# Side-chain changes in a minibinder against a four helix bundle protein

The target is a four helix bundle protein from a Saprospiraceae bacterium.

Target sequence: MFDFEKLELYQLIKISNNKVLKYILTNSIPDKHLSNELRNSTLSIQLNLAEGTGRFLASEKKHFFTTARSSVFACVAILDILRGQDFIDSNTYSEFYNSYEQISKMLLGMYRNIKEE

Starting binder sequence: MTQQERYDQLMAEARSVFGQAQAVGDMIENLDDGDVEEDARLTARENRLINRLNSLLDQIVELFA

Predicted structure:
Amino acid sequence: MFDFEKLELYQLIKISNNKVLKYILTNSIPDKHLSNELRNSTLSIQLNLAEGTGRFLASEKKHFFTTARSSVFACVAILDILRGQDFIDSNTYSEFYNSYEQISKMLLGMYRNIKEE
Amino acid sequence: MTQQERYDQLMAEARSVFGQAQAVGDMIENLDDGDVEEDARLTARENRLINRLNSLLDQIVELFA
């Protein structure tokens, strides 16, 4: 994966997470547990991608990219629950979903391109 | 300082800041509904920790770009 693609993925994660975190902050989601879990899931994506970029061993890179991708799924699952409870409208949900779907695909691509050591 | 030493330092601080942000988030989750002022104080602290985390993660990714 070229270095600019890693930067592109990281920036997409940051932008997507910031929109979700701003939404939580400004819309006073009533369920404090879901809000906390959503926040933790968004930050976990960033943390695990960043940690994986600095790991030398292929097995460690694979672990962190897989964990980042699992955090994307958790994030989308919580957003879907909030949509079902009418705390996020369908258009807002679709915007978040589309961004995280792209992130998931890019993470999978990074995982598949890790050279075995 | 080597690149690996710089990564180790940044990553250790990032994990610490992430843990602190999680702890503040847990405190907010457990607040009584009437604690509006404490909620605002903890939310501001959490936001500062998240901003610090973002800065650390930016530096980590840029180190290997």
């Amino acid at each position: 994966m070229f270095d600019f693609e890693k930067l592109e993925l990281y920036q997409l994660i940051k932008i997507s997470n910031n929109k979700v975190l701003k939404y939580i902050l400004t819309n006073s989601i009533p369920d404090k547990h879901l809000s906390n879990e959503l926040r933790n899931s968004t930050l976990s994506i960033q943390l695990n991608l960043a940690e994986g970029t600095g790991r030398f061993l292929a097995s460690e890179k694979k672990h962190f990219f897989t964990t980042a991708r699992s955090s994307v799924f958790a994030c989308v699952a919580i957003l879907d629950i909030l949509r079902g409870q009418d705390f996020i409208d369908s258009n807002t949900y679709s915007e978040f979903y589309n961004s995280y779907e792209q992130i998931s695909k890019m993470l999978l691509g990074m995982y598949r391109n890790i050279k075995e050591e | 300082m080597t690149q690996q030493e710089r990564y180790d330092q940044l990553m250790a601080e990032a994990r610490s800041v992430f843990g602190q942000a999680q702890a503040v988030g847990d405190m907010i989750e457990n607040l009584d509904d009437g604690d509006v002022e404490e909620d605002a104080r903890l939310t501001a602290r959490e936001n500062r920790l998240i901003n610090r985390l973002n800065s650390l993660l930016d530096q980590i990714v840029e180190l290997f770009a």

Every structure and every effect on binding described here is a computational prediction, not a measurement.

## 1. E29->D

The mutation E29->D is predicted to weaken binding relative to the starting design, the first incumbent. In binder helix 1, E29 lies against target K32 and H33 and hydrogen-bonds to H33 and N36. Aspartate, one methylene shorter, still bonds to H33 but no longer reaches N36. Binder loop residues L31 and D33 also lose their links to target K32, which may add to the cost. The starting design stays.

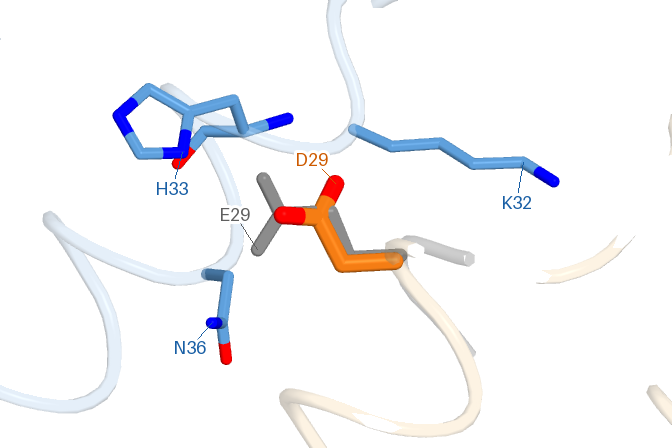
Binder mutation E29->D, with the old side chain in gray, the new one in orange, and target K32, H33 and N36 in blue. Dashes in these pictures mark polar contacts in a single prediction; the text follows the consensus of the predictions, so the two can differ.

## 2. E37->A

With E37->A, predicted affinity is essentially unchanged. This position in binder helix 2 makes no lasting contact with the target as either glutamate or alanine, so the charge appears dispensable. The mutation is not carried forward.

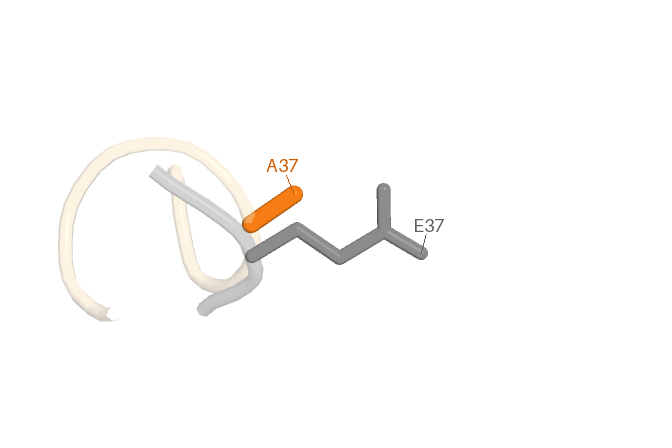
Binder mutation E37->A, with no target residue near enough to draw.

## 3. D33->F, L53->R and F64->Y

The variant combining D33->F, L53->R and F64->Y comes out far behind in the prediction. In the incumbent, loop residue D33 forms a salt bridge with target K32, while L53 and F64 in helix 2 rest on target L43 and G54, respectively. The variant cannot be placed reliably on the target, so its contacts are unknown. Removing a charge pair and putting a charge against a leucine are both plausible penalties, but neither is tested alone. The variant is dropped.

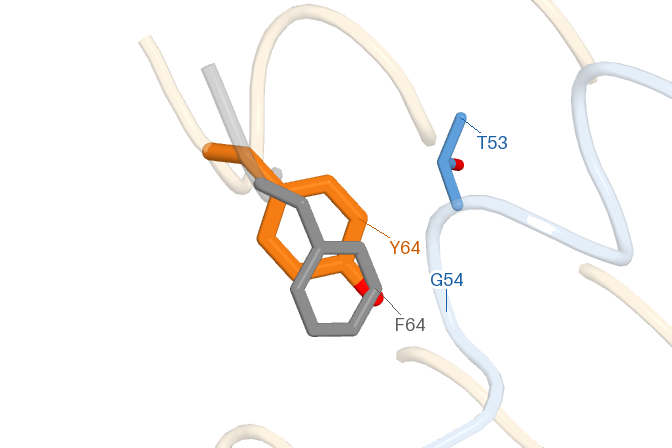
Binder mutation F64->Y near target T53 and G54, with the variant superimposed on the incumbent's pose.

## 4. Q22->S, T43->F and N54->R

Together, Q22->S, T43->F and N54->R are predicted to impair binding severely. In binder helix 1, S22 only grazes target N40, as the glutamine does. In helix 2, F43 gains hydrophobic packing against target L25, while R54 trades the asparagine's hydrogen bond to target Q46 for one to target N18. Binder D58 also stops packing against target Y10. The long, charged arginine may fit poorly here, although the blame cannot be divided among the mutations. None is kept.

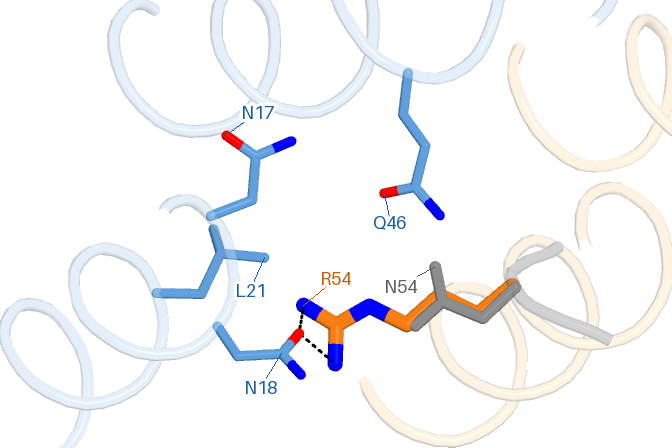
Binder mutation N54->R among target N17, N18, L21 and Q46.

## 5. F64->Y

When F64->Y is made alone, predicted affinity falls. Near the end of binder helix 2, the phenylalanine ring covers target G54, where the lack of a side chain leaves the helix surface open. Tyrosine keeps that contact, extends to target T53 and hydrogen-bonds through its backbone to target K6. These gains do not explain the result, though the hydroxyl may be costly to remove from water. The binder keeps F64.

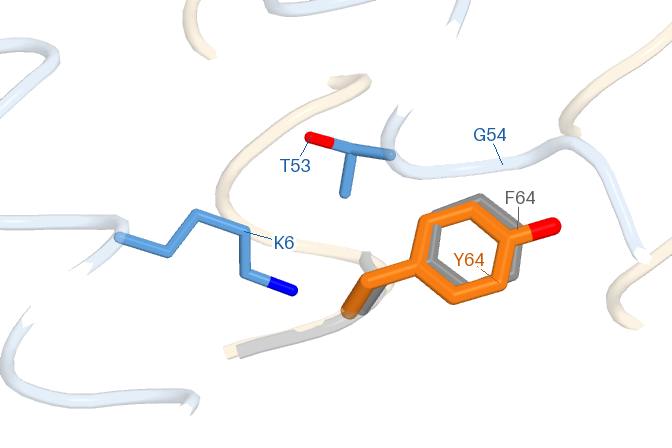
Binder mutation F64->Y beside target K6, T53 and G54.

## 6. F18->V

The mutation F18->V is predicted to weaken binding greatly. From binder helix 1, F18 spans target L43 and L47, whereas the smaller valine reaches only L47. The change spreads: binder I50 loses its packing against target R39 and L43, and binder M11 shifts from target L47 to A50. The large ring therefore seems both to fill the hydrophobic center and to keep its neighbors seated. F18 is retained.

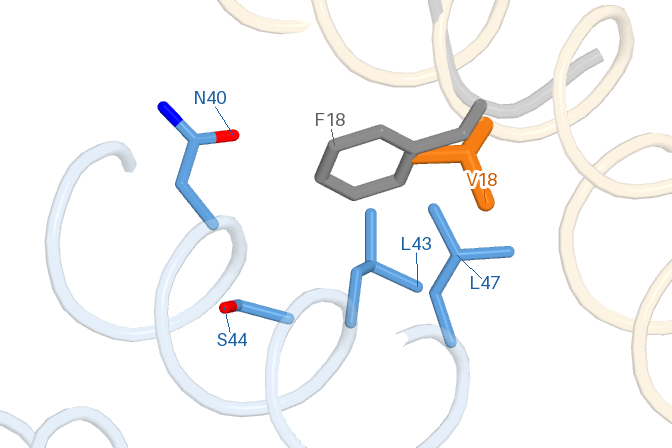
Binder mutation F18->V facing target N40, L43, S44 and L47.

## 7. Q22->L, L31->D and D39->Y

With Q22->L, L31->D and D39->Y, predicted affinity falls sharply. Binder L22 settles against target N40, setting a nonpolar group on a polar amide. In the binder loop, position 31 loses its backbone hydrogen bond to target K32, and D33 loses its salt bridge to the same lysine. In helix 2, Y39 gives up the aspartate's faint contact with K32. Releasing this lysine is a reasonable explanation, but no mutation is isolated. The incumbent stands.

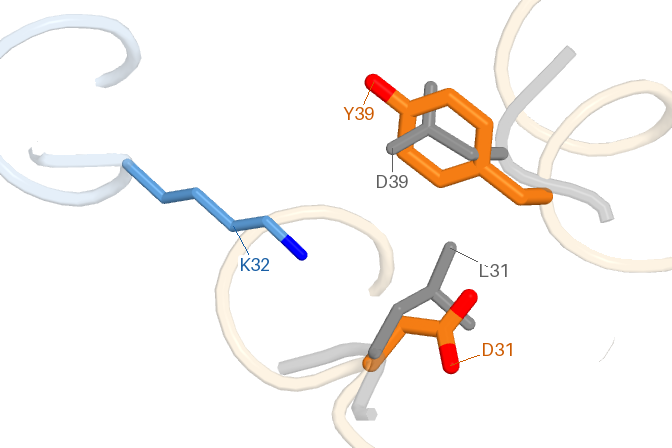
Binder mutations L31->D and D39->Y around target K32.

## 8. Q22->Y

The Q22->Y variant comes out behind in the prediction. Binder Q22 only brushes target N40, whereas tyrosine presses against it, and binder R15 gains a contact with target L47. More contact need not be favorable: a bulky ring may screen the N40 amide from water without supplying a hydrogen bond in return. The mutation is set aside.

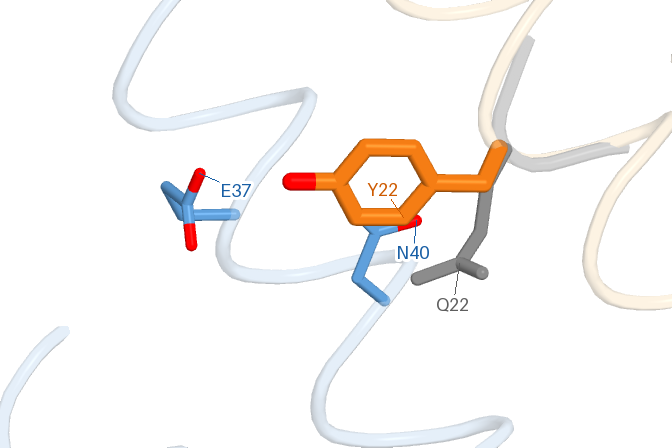
Binder mutation Q22->Y next to target E37 and N40.

## 9. Y7->M

The mutation Y7->M is predicted to impair binding. Early in binder helix 1, Y7 lies over target G54 and hydrogen-bonds to the backbone of target E51. Methionine preserves the packing but has no hydroxyl to make the bond. Binder M11 also leaves target L47, and a new contact between binder Q4 and target F56 apparently fails to compensate. Y7 stays.

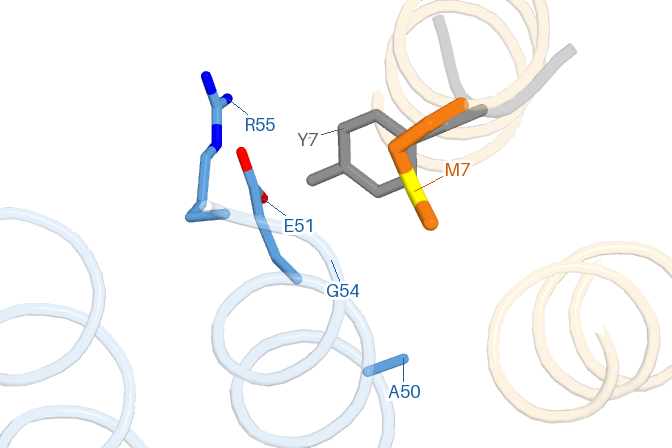
Binder mutation Y7->M near target A50, E51, G54 and R55.

## 10. D26->L

After D26->L, predicted affinity falls. D26 in binder helix 1 accepts a hydrogen bond from target N36. Leucine has a similar branched shape but no polar side-chain atoms, and it scarcely meets N36. This suggests that the site needs a hydrogen-bonding partner, and the aspartate is kept.

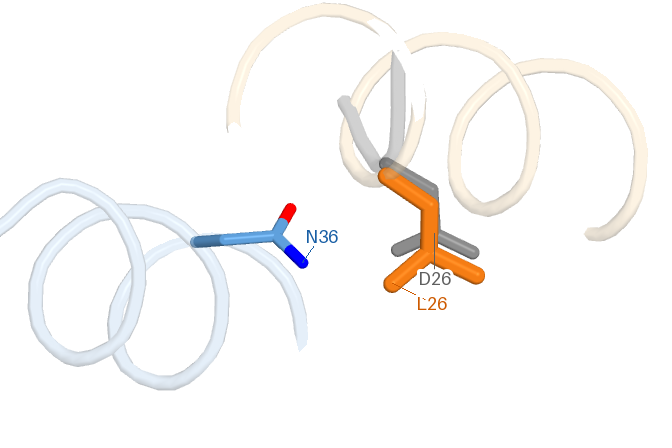
Binder mutation D26->L opposite target N36.

## 11. M11->I, E29->D and N54->Q

The combination of M11->I, E29->D and N54->Q is predicted to strengthen binding, and it becomes the incumbent. In binder helix 2, the extra methylene of Q54 lets it hydrogen-bond to target N18 as well as Q46. In helix 1, I11 stays against target E51 but gives up L47, and D29 holds target K32 and H33 but not N36. Target K32 loses its bond to the backbone of binder L31 and gains a salt bridge with binder D39.

Since E29->D alone is predicted to weaken binding, the other mutations presumably offset or alter its effect. The bridging glutamine is an attractive explanation, but no variant isolates it.

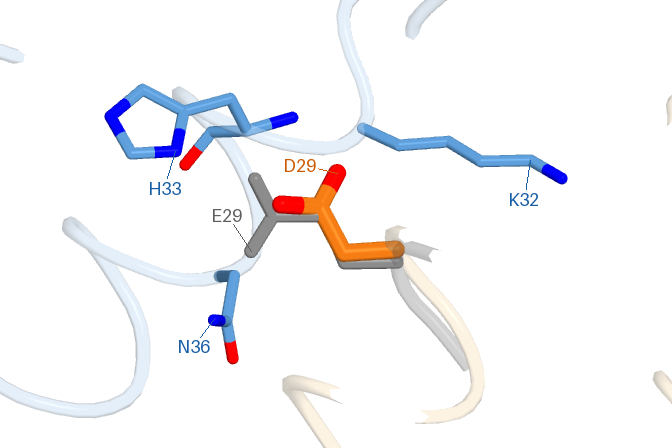
Binder mutation E29->D in the combined variant, with target K32, H33 and N36.

## 12. E46->P

Made on the new incumbent, E46->P is predicted to impair binding. In binder helix 2, E46 lies along target R39 and pairs with its positive charge. Proline makes no steady target contact, and the salt bridge from binder D39 to target K32 also disappears, although binder I50 picks up target L21. The lost charge pairs probably matter, and proline, lacking a backbone amide hydrogen, may also distort the helix. E46 is retained.

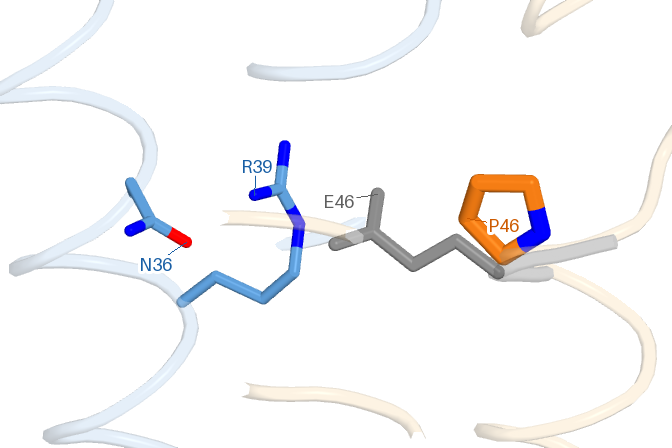
Binder mutation E46->P beside target N36 and R39.

## 13. Q22->G

The Q22->G variant comes out about level with the incumbent in the prediction. Binder Q22 has only marginal contact with target N40, and glycine is similarly loose against target N36 and N40. Taken with variant 8, this suggests that the side chain contributes little, although added bulk can interfere. The incumbent is unchanged.

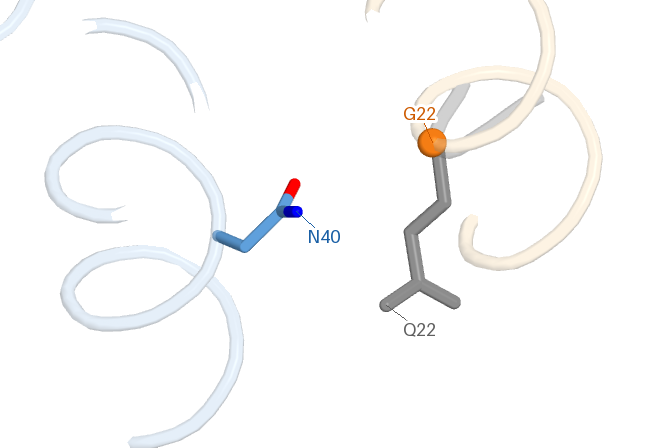
Binder mutation Q22->G near target N40.

## 14. Q22->L, I28->L and Q54->A

With Q22->L, I28->L and Q54->A, predicted affinity falls. In binder helix 1, L22 again rests on target N40, and position 28 remains at the fringe of target K32. Alanine at binder position 54 cannot make the glutamine's hydrogen bonds to target N18 and Q46. Target K32 also switches from binder D39 back to the L31 backbone. Losing the amide is a likely cost, but L22 may share responsibility. All three mutations are discarded.

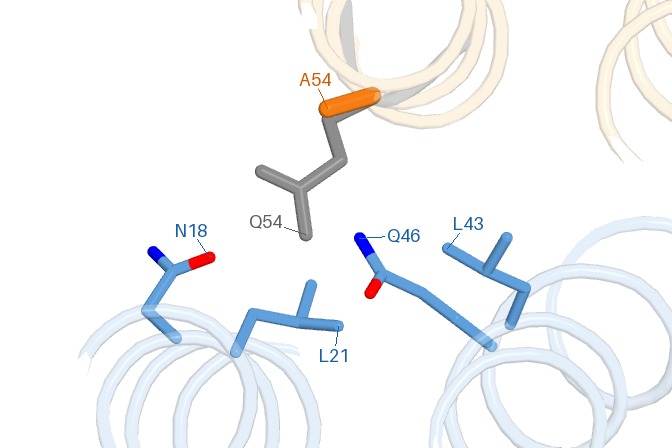
Binder mutation Q54->A among target N18, L21, L43 and Q46.

## 15. D8->E

The mutation D8->E is predicted to improve binding, and this variant becomes the incumbent. Neither acid at this position in binder helix 1 makes a persistent contact with the target, so the contacts do not explain the gain. Glutamate generally favors helices more than aspartate does, and it might steady the segment carrying binder Y7 and I11.

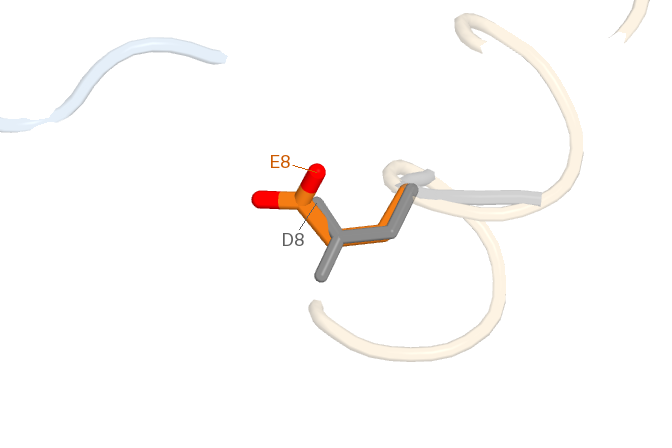
Binder mutation D8->E, with no target residue close enough to be shown.

## 16. R15->Q, F64->H and A65->P

The variant with R15->Q, F64->H and A65->P comes out behind in the prediction. In binder helix 1, the salt bridge from R15 to target E51 gives way to a hydrogen bond from neutral glutamine. Binder H64 loses the phenylalanine's packing against target G54, though its backbone bonds to target K6. The binder's terminal residue skims target D3 as alanine, and D3 and K6 as proline. The lost charge pair and ring packing may both contribute, and the incumbent stays.

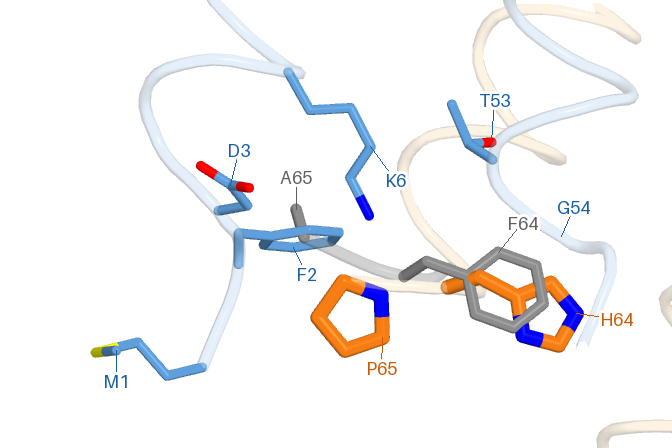
Binder mutations F64->H and A65->P with target M1, F2, D3, K6, T53 and G54.

## The resulting design

The best design overall is variant 15, which carries D8->E, M11->I, E29->D and N54->Q. It comes out far ahead of the starting design in the prediction, and its interface is modelled with confidence.

Final binder sequence: MTQQERYEQLIAEARSVFGQAQAVGDMIDNLDDGDVEEDARLTARENRLINRLQSLLDQIVELFA

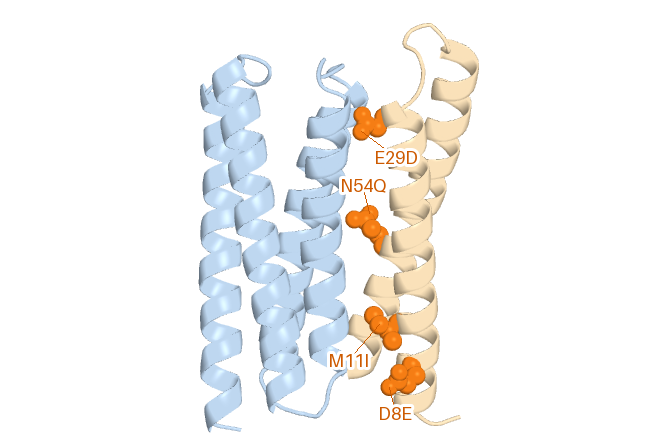
The whole final complex, with the target in pale blue, the binder in pale orange and the side chains that differ from the start as orange spheres.

## What this target wants from a binder

The predictions favor a hydrophobic center over target L43, L47 and A50, with a large ring at binder position 18. Binder I50, L53, L57, I60 and V61 complete this surface in the model, although none is mutated alone. Around target G54, they favor tyrosine at binder position 7, where it can also hydrogen-bond, and phenylalanine at position 64.

Beyond the center, they favor matched polar partners: binder D26 with target N36, binder E46 with target R39 and, on evidence from combined mutations only, binder R15 with target E51 and binder Q54 with target N18 and Q46. The final model also sets binder D29 against target H33, binder D39 against target K32, and the untested binder D58 against target Y10 and K14. Glutamate is preferred to aspartate at binder position 8, despite making no steady contact.

The predictions argue against shrinking binder F18, adding bulk at position 22, placing proline at position 46, or replacing the hydrogen-bonding side chains at positions 7 and 26 with nonpolar ones.